# Fitting a nanobody to a DUF721 domain

How do you grip a largely helical surface where greasy side chains sit right beside charged ones? Covering hydrocarbon is generally favorable, but taking water away from a charge is costly unless a partner replaces it. That is the problem posed by our target, a DUF721 domain-containing protein from Bacteroidia. Every structure and binding effect here is inferred by computation, not observed.

Target sequence: MRKRNTESIGEVLRQFFEENQFFKRKFAESRAVTGWSKLLGSMISSYTTNIYLRNGVLYVSLSSSVLRSELMMAKDKLIAKLNEHAGMPVVNDIVFR

Starting nanobody: EVQLAESGGGLVEPGGSLRLSCAASGRPISRYIMGWGRQAPGKQRELVATITTRGLTDYVDSVKGRFTISRDNAKNTVYLQMNSLKPEDTAVYYCNAIDLARLPFGEDSWGQGTQVTVSS

Numbering is sequential along each chain, without an antibody scheme. Every edit is to the binder, and each mutant is built on the incumbent, the best design so far.

## 1. Positions 34 and 108

M to V at position 34, with D to E at position 108, is a predicted gain for binding. Position 34 only grazes target M43 either way. The longer acid at 108 keeps its hydrogen bond to the target's S42 backbone and adds others to the S42 side chain and M43 backbone. Extra reach may help, though the edits come together. Both stay.

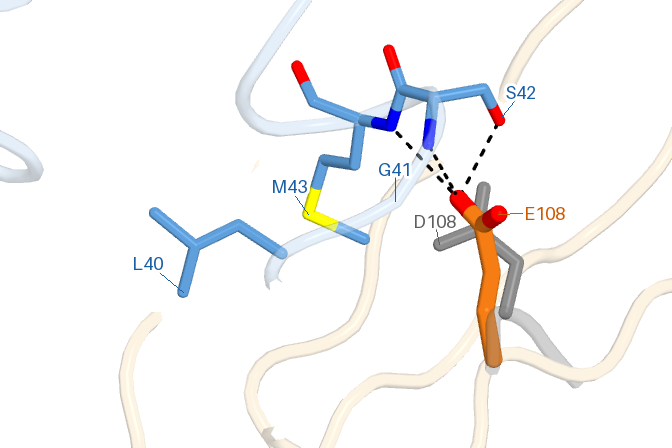
D to E at binder position 108 beside target G41, S42 and M43, with the old side chain gray, the new one orange and the target blue. Dashes in these pictures mark polar contacts in a single prediction; the text follows the consensus of the predictions, so the two can differ.

## 2. Positions 33 and 99

Next comes I to T at position 33, with D to L at position 99. Predicted verdict: loss. The isoleucine rests against target M43, L67 and E70, while the smaller, polar threonine hardly reaches the first two. Position 99 has no lasting contact, so thinner packing at 33 is the likelier cause.

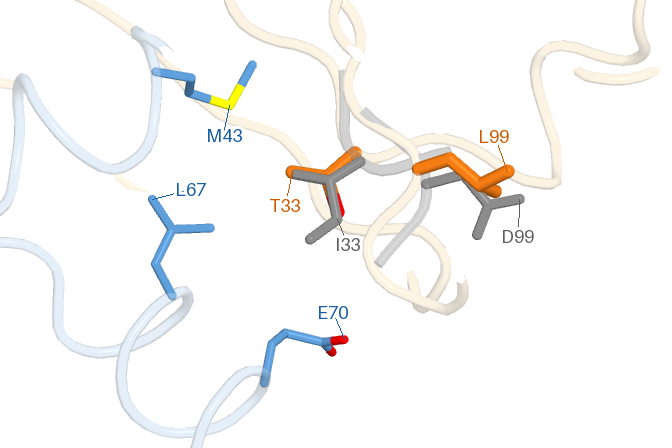
I to T at position 33 and D to L at position 99, with target M43, L67 and E70.

## 3. Position 105

Set against the incumbent, F to P at position 105 gives superior predicted binding. Proline gives up the packing and backbone hydrogen bond with target L39, while binder T50 gains contact with target Y47. The local contacts don't explain the gain; perhaps proline stiffens CDR3 in a useful shape. We keep it.

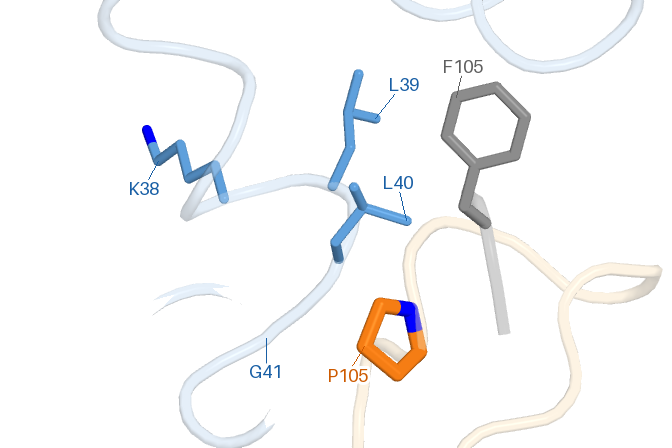
F to P at position 105 near target K38 and L39, with the old binder laid onto the new pose.

## 4. Positions 35 and 58

G to D at position 35, with D to Y at position 58, is a large predicted loss. Both newcomers make hydrogen bonds, D35 to target Y47 and Y58 to the target's S63 backbone. But binder L47 and T50 lose packing, and binder T53 loses its bond to target E70. The added bulk may unseat the neighbors.

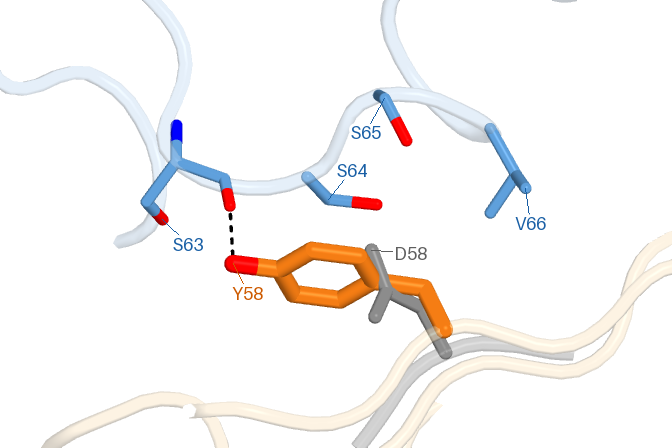
D to Y at position 58, with target S63, S64 and V66.

## 5. Positions 100 and 103

We try L to Y at position 100 and L to F at position 103. Computed verdict: loss. Tyrosine extends the contacts to target L40 and I44, while phenylalanine trades L40 and a hydrogen bond with target K81 for packing on L39, K81 and E84. Touching more residues need not mean fitting better.

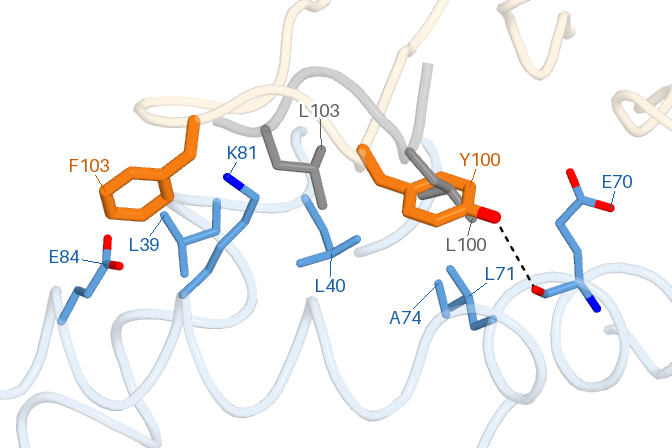
L to Y at position 100 and L to F at position 103, with target L39, L40, L71, A74 and K81.

## 6. Positions 33 and 108

With I to L at position 33 and E to D at position 108, predicted binding is inferior to the incumbent's. The shorter acid preserves the contacts with target G41 and S42. Leucine holds target M43 but lets go of L67 and E70, which points toward position 33 without proving it.

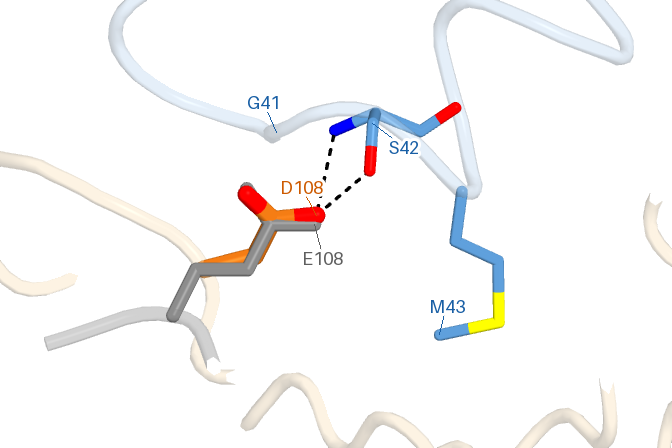
E to D at position 108, with target G41, S42 and M43.

## 7. Positions 58 and 101

D to V at position 58, with A to E at position 101, is a computed gain. Valine exchanges a hydrogen bond to target S64 for packing on Y47, still touching S64 and V66. Glutamate, like alanine, merely brushes target K77, though their opposite charges could help. This pair joins the incumbent.

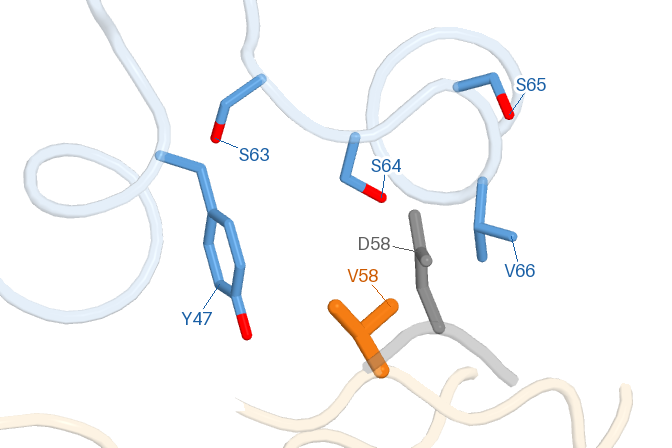
D to V at position 58, with target Y47, S64 and V66.

## 8. Position 33

Now take I to L at position 33 alone. Predicted verdict: loss. Firm contact with target M43 and E70 becomes glancing, and binder L100 slips off target A74. These side chains are isomers, so shape seems to matter, with isoleucine's branch near the backbone fitting better.

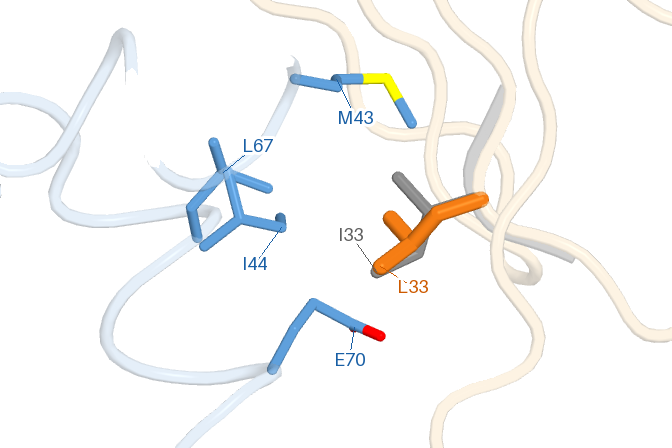
I to L at position 33, with target M43, I44, L67 and E70.

## 9. Positions 101 and 104

The mutant with E to L at position 101 and P to R at position 104 is indistinguishable from the incumbent in predicted binding. Leucine leans on target K77, and arginine loosens contact with target L39, which binder P105 picks up. These shifts may cancel, and the incumbent stands.

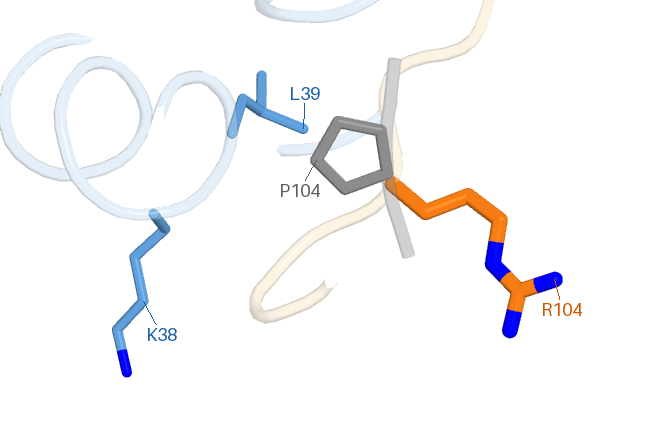
P to R at position 104, with target K38 and L39.

## 10. Positions 56 and 104

L to G at position 56, with P to R at position 104, is a predicted gain. Glycine largely releases target V66, while binder T53 gains packing and a backbone hydrogen bond with target E70. Arginine again only skims target K38 and L39. CDR2 may settle closer without the leucine, but neither edit is tested alone. Both carry forward.

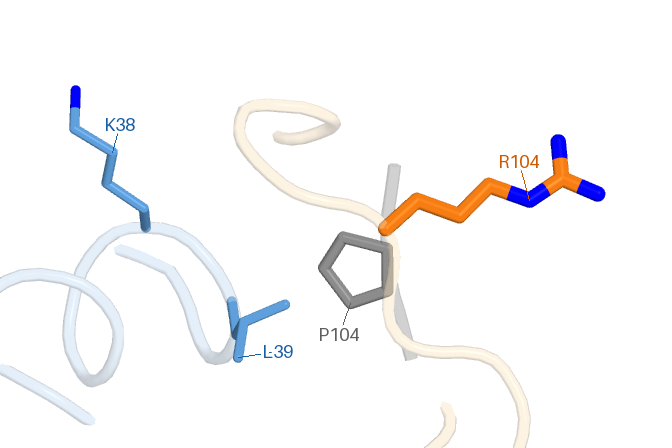
P to R at position 104 in this mutant, with target K38 and L39.

## 11. Position 98

Consider I to D at position 98. Computed verdict: a large loss. Isoleucine lies against target L40 and M43. Aspartate retains only M43, and binder G106 loses its backbone hydrogen bond with target K38. Most likely we are paying to bury an unpartnered charge in a greasy patch.

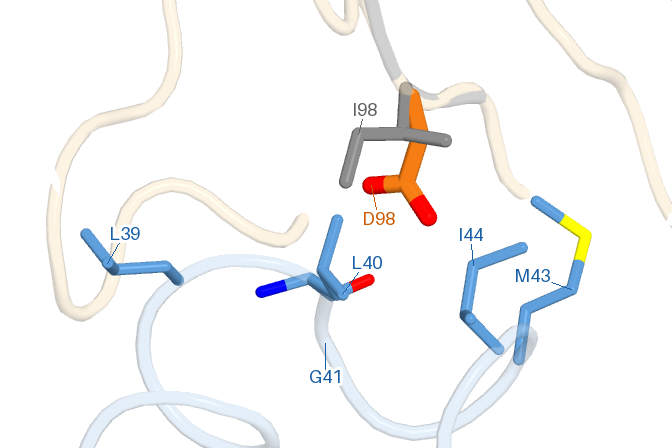
I to D at position 98, with target L40, M43 and I44.

## 12. Positions 34 and 96

Against the incumbent, V to I at position 34 with N to H at position 96 has inferior predicted binding. Histidine presses more firmly on target M43 than asparagine does, and position 34 still scarcely meets it. The contacts leave this loss unexplained.

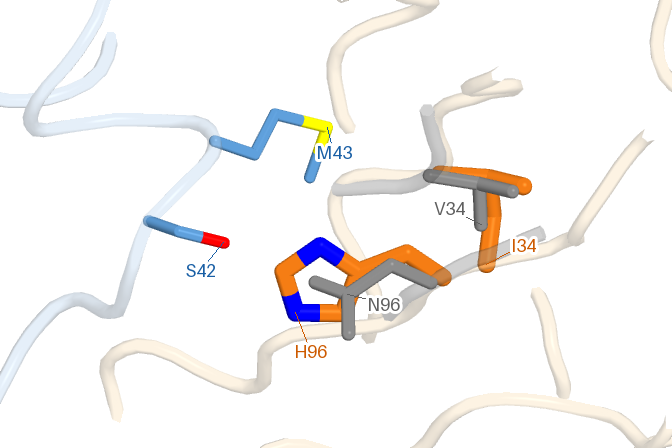
V to I at position 34 and N to H at position 96, with target S42 and M43.

## 13. Position 34

V to R at position 34 is a large predicted loss. The faint contact with target M43 disappears, and binder I98 leaves target L40. This position usually points into a nanobody's core, so a long, charged side chain may disturb the support beneath the loops.

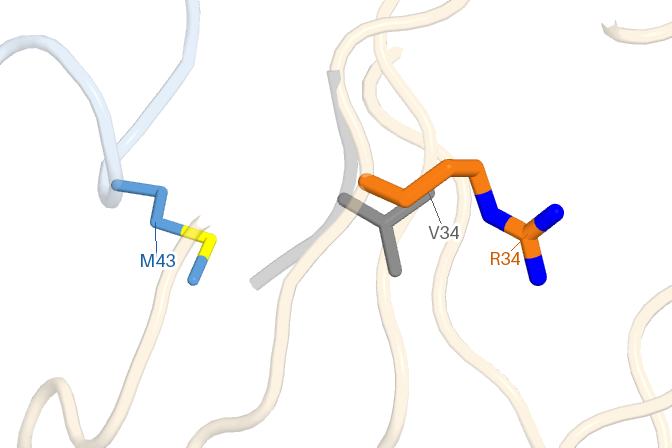
V to R at position 34, with target M43.

## 14. Positions 100 and 103

Here we have L to Q at position 100 and L to S at position 103. Predicted verdict: a large loss. Glutamine still touches target L71 and A74, but brings a polar group to them. Serine hydrogen-bonds through the backbone with target K81, yet abandons packing on L39, L40 and K81. Lost hydrophobic burial is a plausible cause.

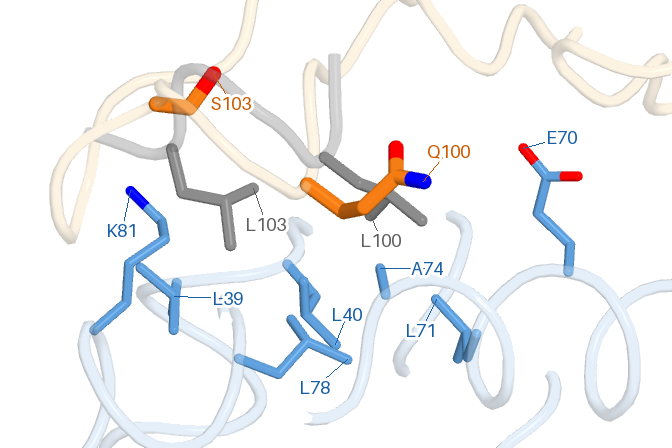
L to Q at position 100 and L to S at position 103, with target L39, L40, L71, A74 and K81.

## 15. Positions 99 and 107

D to N at position 99 with E to G at position 107 surpasses the incumbent in computed binding. Neither position holds the target, before or after. Elsewhere, binder R54 gains a salt bridge with target E70, N96 packs against target M43, and L103 shifts from target L39 to L78. The effect appears indirect, perhaps through loop shape. Both edits stay.

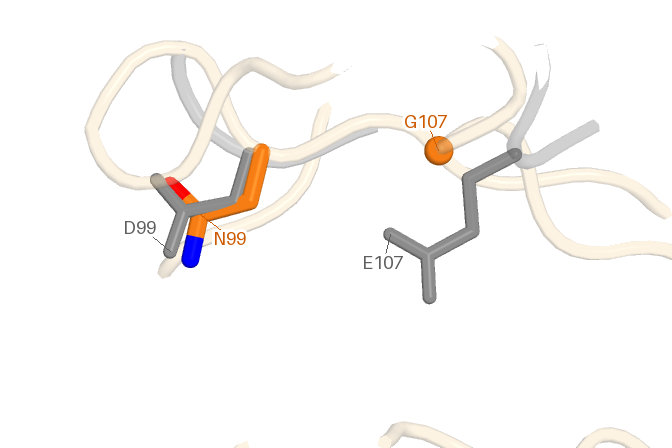
D to N at position 99 and E to G at position 107, with no target residue close enough to draw.

## 16. Positions 58 and 107

V to D at position 58, with G to S at position 107, is predicted to be binding-neutral. Aspartate regains the hydrogen bond to target S64 and loses V66, while serine just reaches target L39. Position 58 seems to accept either chemistry, a caution against crediting valine alone in mutant 7. The incumbent remains.

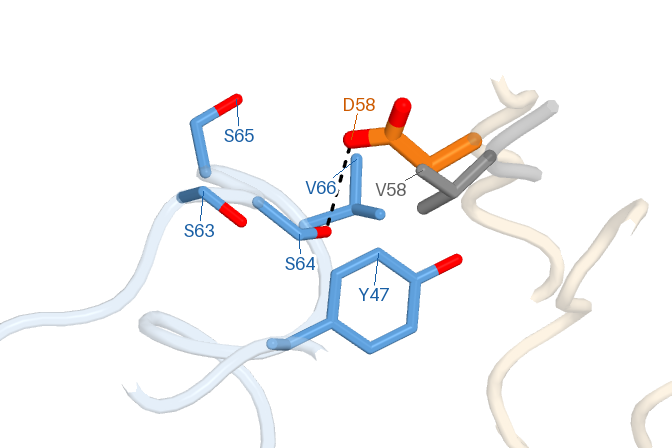
V to D at position 58, with target Y47, S64 and V66.

## 17. Positions 50 and 98

Take T to L at position 50 and I to L at position 98. Computed verdict: loss. Leucine at 50 forfeits threonine's hydrogen bond to target Y47 and its contact with M43, and binder R54 loses its salt bridge. Position 98 still covers target L40, so suspicion leans toward 50.

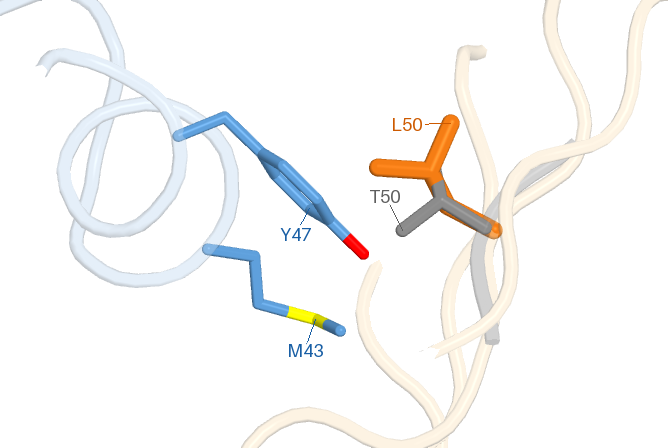
T to L at position 50, with target M43 and Y47.

## What this target wants

The best design is mutant 15, whose predicted binding is far better than the start's, with a confidently modelled interface.

Final sequence: EVQLAESGGGLVEPGGSLRLSCAASGRPISRYIVGWGRQAPGKQRELVATITTRGGTVYVDSVKGRFTISRDNAKNTVYLQMNSLKPEDTAVYYCNAINLERLRPGGESWGQGTQVTVSS

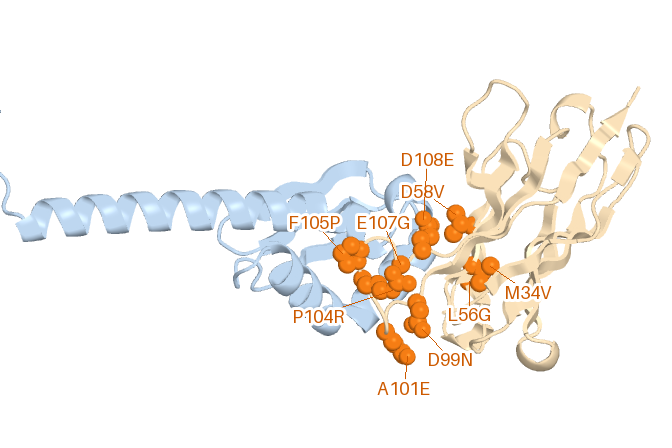
The final complex, with the target pale blue, the binder pale orange and side chains that differ from the start as orange spheres.

The predictions favor medium-sized hydrophobic side chains at the center: binder I33 on target M43, I98 on L40, L100 on L71 and A74, and L103 on L40, L78 and K81. Around them sit specific polar partners, with binder T53 and R54 meeting target E70, T50 meeting Y47, and an acid at 108 meeting S42. They also favor valine at 34 and proline at 105, probably for structural reasons, and tolerate valine or aspartate at 58.

They disfavor charge at 34 or 98, threonine or leucine at 33, and aromatic or polar pairs at 100 and 103. Above all, an extra contact or hydrogen bond is no guarantee of better predicted binding.